Researcher: A glutamate stands out on the largely hydrophobic helical face of this target, a DUF6123 family protein from Bacillaceae. The target sequence is: MHIDSTGNYIEFLSSKGIHLTENHIAFIYFGKKYTDSEEEVVNVAIETTLKVQVKFEGSYYIALLEAMKQAGVENYFEAKRFVQKNRIVPKTLHREKQPQNSI

The starting nanobody, our first template, is: QVQLQESGGGLVQSGGSLRLSCAASRNSFVFSEMGWYRQAPGNQRELVASIRFLGATNYVDSVKGRFTISRDIAENTVYLQMNSLNPEDTAVYYCKGSAWLGPVKVDYWGKGTQVTVSS

How do they meet?

Modeller: Every structure and outcome here comes from prediction, and none from experiment. Numbering runs sequentially along each chain, with no antibody scheme. The glutamate is target E66, which hydrogen-bonds to binder S32 in CDR1 and forms a salt bridge with K105 in CDR3. Around it, all three CDRs rest on the target's helices.

Researcher: Take F29T/V30I in CDR1. Both original residues lie against target S59, and V30 also meets Y60 and hydrogen-bonds to S59 through its backbone. Does predicted recognition improve?

Modeller: No, it worsens. T29 only grazes S59, while I30 keeps the valine's contacts. Binder L54 trades target I88 for A67. The contacts don't settle which edit is responsible, and neither is kept.

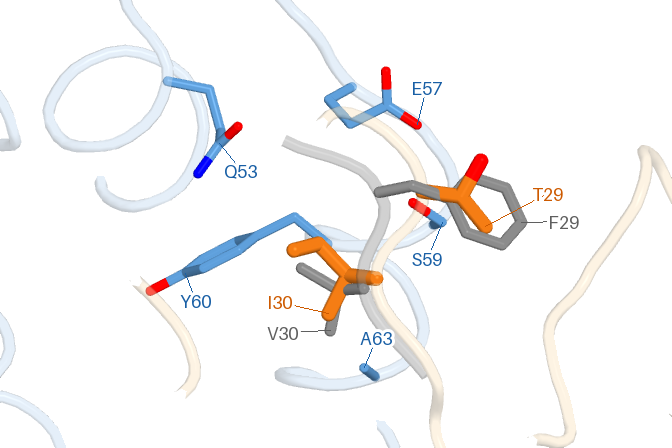
F29T/V30I near target S59 and Y60, with old side chains gray, new ones orange and target residues blue. In every panel, a dashed line is a polar contact in that particular model; only those that persist from model to model count as bonds in the text.

Researcher: Binder S32 bonds to E66, and F53 in CDR2 sits against target Y60, A63 and L64. Is predicted binding preserved, improved or reduced by S32L/F53W?

Modeller: Greatly reduced, with no reliable docking arrangement. Leucine cannot donate the serine's hydrogen bond, and tryptophan may be too large for the phenylalanine's place. Either could be responsible.

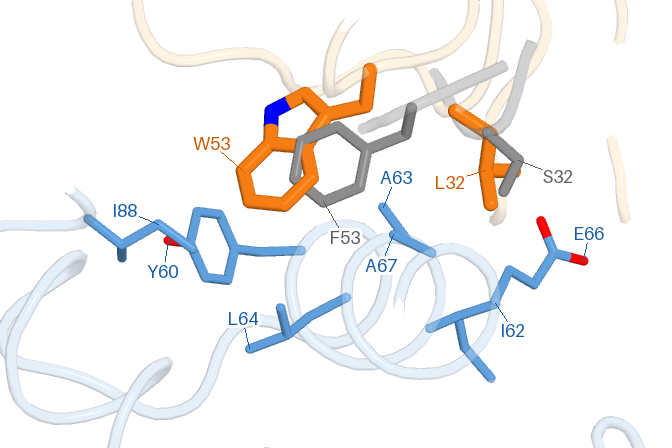
S32L/F53W with target Y60, A63, L64 and E66.

Researcher: Binder W100 in CDR3 lies against target F30, Y34 and I62. Give me a call on W100N: keep, cut or indifferent?

Modeller: Cut; predicted binding is far worse, and the nanobody finds no convincing position. A small polar amide probably cannot cover that hydrophobic patch as an aromatic ring does.

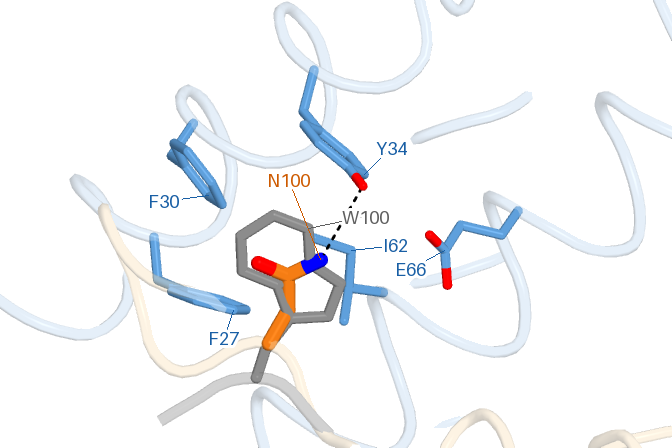
W100N with target F30, Y34 and I62.

Researcher: F29N/S32K replaces the ring against target S59 and the hydroxyl bonded to E66. Is the binder expected to stick better?

Modeller: No, much worse, and its placement becomes uncertain. Lysine near glutamate sounds attractive, but it may be too long for a gap that serine already spans. The effect of N29 cannot be separated out.

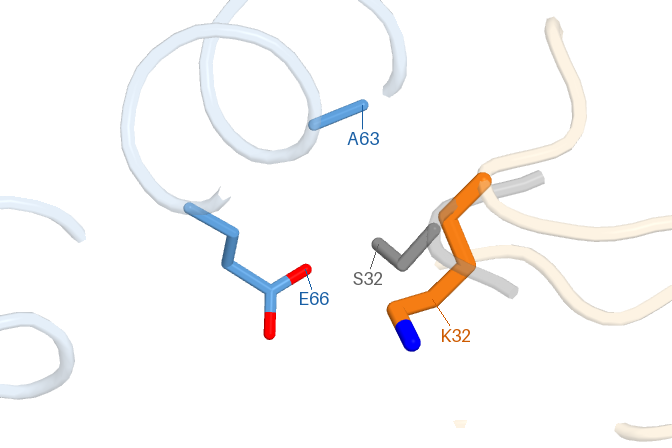
S32K with target A63 and E66.

Researcher: Binder S28 in CDR1 only brushes target Q53, E57, S59 and K91. Does S28M push predicted affinity up or down?

Modeller: Sharply down, leaving no dependable model of the complex. Such light contacts explain little. Methionine may crowd this polar edge, or the loop may need serine to hold its shape.

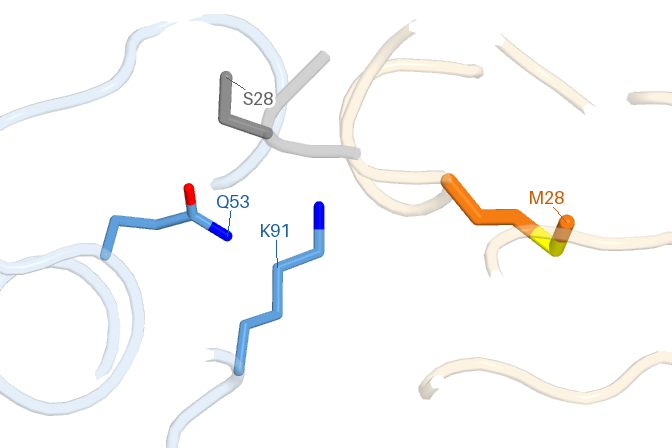
S28M laid onto the earlier design's pose, with target Q53 and K91.

Researcher: Binder F29 rests on target S59, while V104 in CDR3 makes no lasting contact. Does F29L/V104T improve modelled recognition?

Modeller: Yes, and this mutant becomes the template. L29 just skims S59 and T104 stays off the target, but binder W100 gains a hydrogen bond to E66. The benefit may be indirect, through how the loops settle, and neither edit can take sole credit.

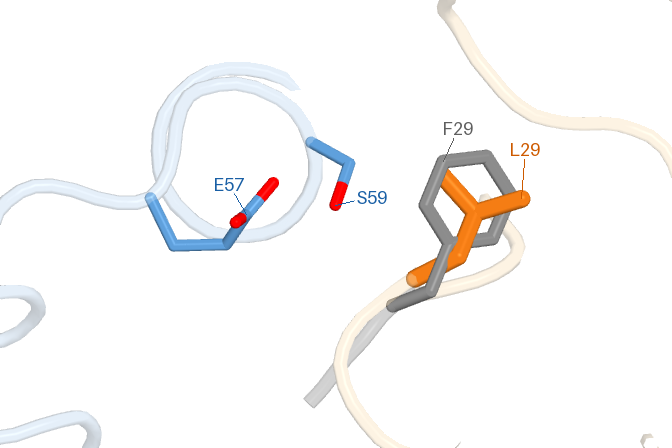
F29L with target E57 and S59.

Researcher: Binder G102 in CDR3 lightly touches target F27. Does G102V preserve, improve or reduce predicted binding?

Modeller: It reduces it greatly. Valine does pack against target F27 and F30, but the nanobody shifts position. Glycine probably allows a bend or close approach that a branched side chain prevents, so added hydrophobic contact need not help.

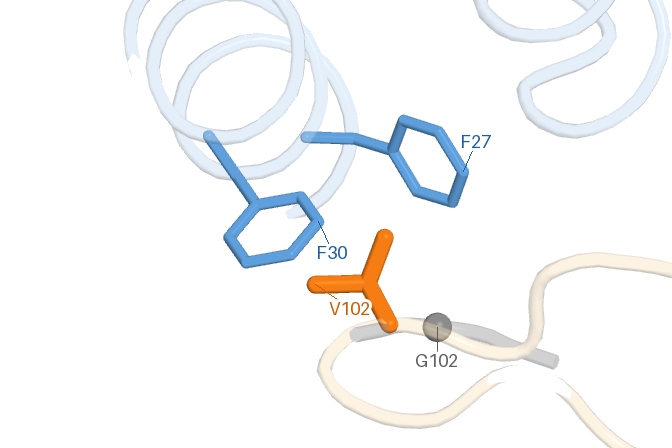
G102V with target F27 and F30.

Researcher: Binder R52 in CDR2 lies against target Q70. Keep, cut or indifferent on R52K?

Modeller: Cut; predicted binding worsens. Lysine keeps both the charge and the Q70 contact, so the contacts offer no explanation. Arginine's flat, polar guanidinium group may suit this spot better.

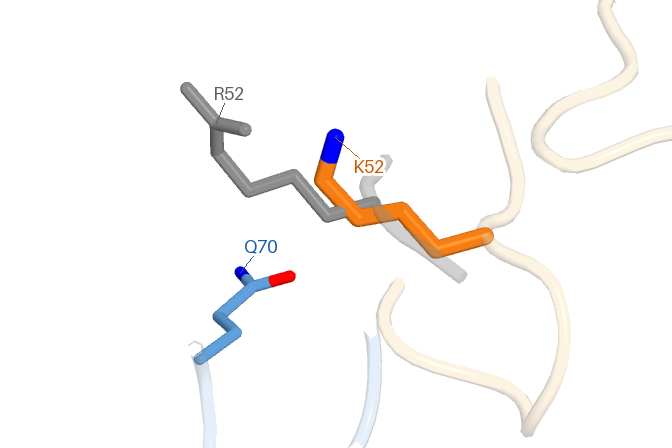
R52K with target Q70.

Researcher: Binder L54 in CDR2 nestles against target F82, N86 and I88, and K105 pairs with E66. Should L54F/K105G make it stick better?

Modeller: No, predicted binding is far weaker, with no trustworthy placement. Glycine removes the salt bridge and may loosen CDR3, while phenylalanine may overfill the leucine's space. Their shares of the loss are unknown.

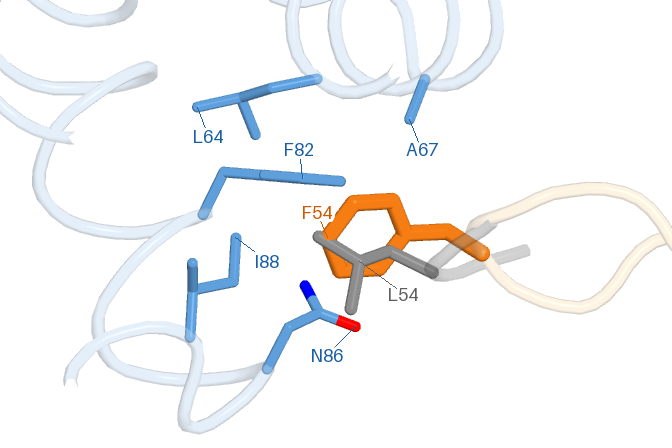
L54F with target F82, N86 and I88.

Researcher: Binder V30 meets target S59 and Y60, and S32 bonds to E66. Does V30S/S32N move expected affinity up or down?

Modeller: Down. S30 keeps the valine's contacts, but N32 lies against target A63 instead of bonding to E66. Binder W100 and K105 lose their bonds to E66 too. That disrupted network is the likely cost, though S30 may contribute.

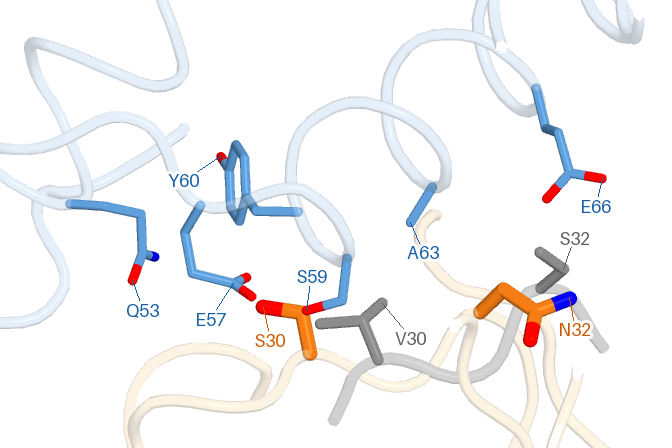
V30S/S32N with target S59, Y60, A63 and E66.

Researcher: Binder S32 and W100 both bond to E66, W100 covers target F30, Y34 and I62, and P103 also leans on F30. Does S32I/W100F/P103L improve predicted recognition?

Modeller: No, it worsens greatly, and no binding arrangement is credible. Two hydrogen-bond donors to E66 disappear, along with a proline that may brace CDR3. This mutant cannot convict any one edit.

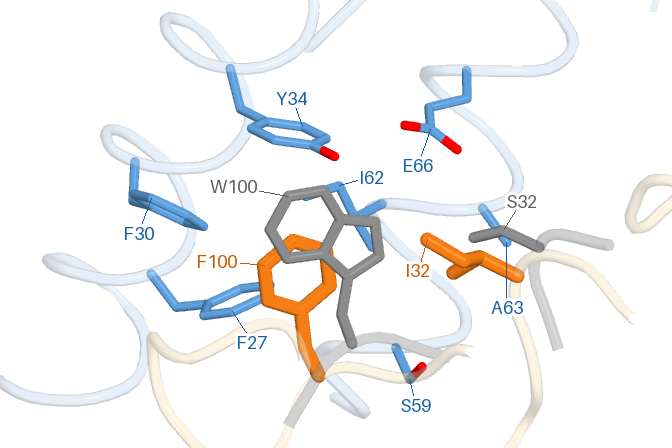
S32I/W100F with target F30, Y34, I62 and E66.

Researcher: Back to binder R52, against target Q70. Is modelled binding preserved, improved or reduced with R52F?

Modeller: Much reduced. The ring still meets Q70, but the nanobody moves and its L54 picks up target A67. Since lysine also falls short, neither charge nor flatness alone seems sufficient; arginine offers both.

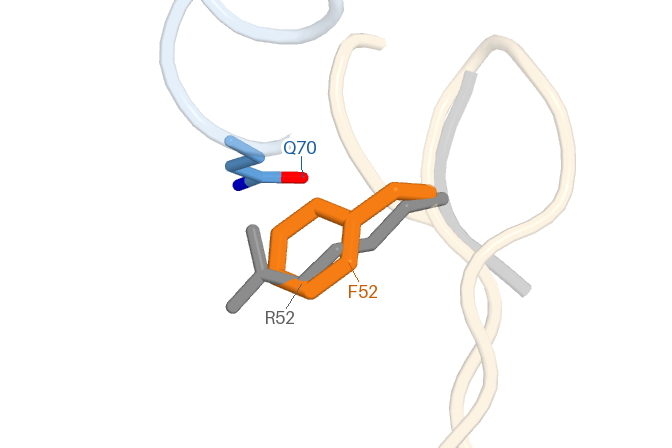
R52F with target Q70.

Researcher: Binder L29 skims target S59, V30 meets S59 and Y60, and S32 bonds to E66. Your call on L29D/V30I/S32L?

Modeller: Cut; predicted binding is far worse, and the docking is unresolved. Leucine again removes the hydroxyl that serves E66, and aspartate adds negative charge near target E57. Both are plausible costs, but no edit is isolated.

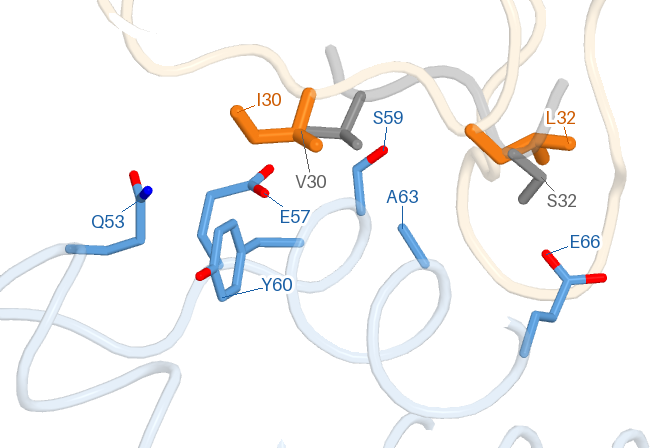
V30I/S32L with target S59, Y60 and E66.

Researcher: Binder V30 has its backbone bond to target S59 and packs against S59 and Y60. Is V30T alone expected to make it stick better?

Modeller: Yes, and it joins the template. Threonine keeps those contacts. New ones appear at the target's C-terminal tail: binder I51 and the G55 backbone meet target Q100, and binder T57 meets target S102. Threonine has valine's shape plus a hydroxyl, which may suit this partly polar spot, though it doesn't readily explain the tail contacts.

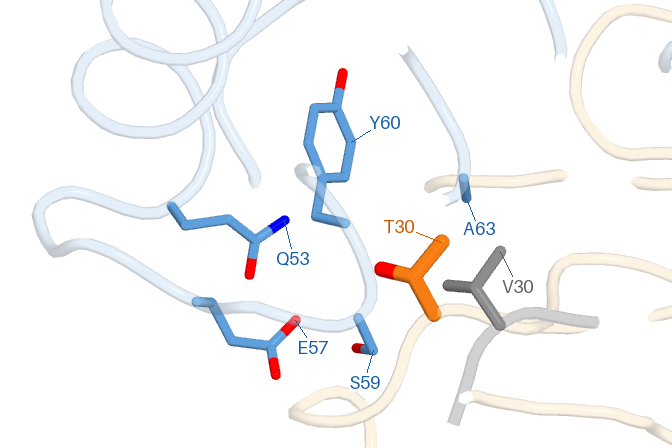
V30T with target S59 and Y60.

Researcher: Binder T30 sits against target S59 and Y60, G55 in CDR2 bonds to target Q100, and P103 leans on target F30. Does T30I/G55P/P103I send predicted affinity up or down?

Modeller: Far down, and the nanobody shifts. I30 keeps the backbone bond but packs only against Y60, P55 loses the target, and I103 meets target F27 and F30. Binder S32 loses E66, while I51 and R52 lose target Q100. Moving proline out of one loop and into another probably reshapes both, though the blame cannot be divided.

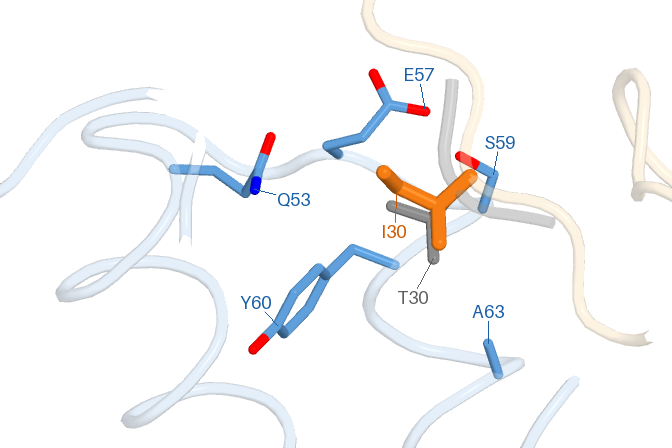
T30I with target S59 and Y60.

Researcher: Binder L29 skims target S59, I51 touches target Q100, and W100 covers target F30, Y34 and I62. Does L29T/I51Q/W100F improve predicted recognition?

Modeller: Yes, and all three edits are kept. The nanobody shifts, with T29 still grazing S59 and F100 covering the same patch. Q51 makes no lasting contact, and CDR2's backbone bonds to target Q100 vanish, so those seem dispensable. The contacts don't explain the gain. T29 and F100 each appear in an earlier losing mutant, which shows how much accompanying edits can matter.

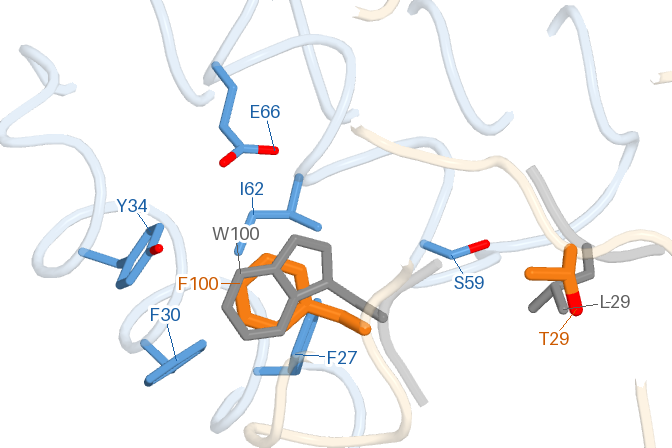
L29T/W100F with target F30, Y34, S59 and I62.

Researcher: Which design comes out best overall?

Modeller: That one, carrying F29T/V30T/I51Q/W100F/V104T relative to the start. It is predicted to bind far better, with a confidently modelled interface. Its sequence is: QVQLQESGGGLVQSGGSLRLSCAASRNSTTFSEMGWYRQAPGNQRELVASQRFLGATNYVDSVKGRFTISRDIAENTVYLQMNSLNPEDTAVYYCKGSAFLGPTKVDYWGKGTQVTVSS

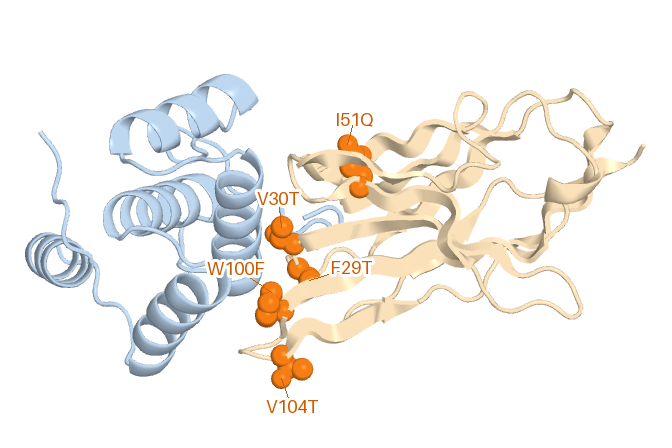
The whole final complex, with the target pale blue, the binder pale orange and side chains that differ from the start as orange spheres.

Researcher: What does this target want from a binder?

Modeller: The predictions favor hydrophobic cover on either side of a well-partnered E66. Binder position 100 wants an aromatic ring over target F30, Y34 and I62, with P103 beside it. Binder F53 covers target Y60, A63 and L64, and L54 meets F82 and N86. Binder S32 supplies a short hydrogen-bond donor to E66, and K105 a positive charge. Every mutant replacing S32 fares worse, although each carries other edits, as do those changing F53, L54, P103 or K105.

Single edits favor threonine at binder position 30, against target S59 and Y60, and arginine at 52, against Q70. Position 29 can do without its ring. The predictions argue against extra bulk at binder S28 or G102, a small polar residue at 100, and new hydrophobic contacts that come at the expense of the bonds to E66.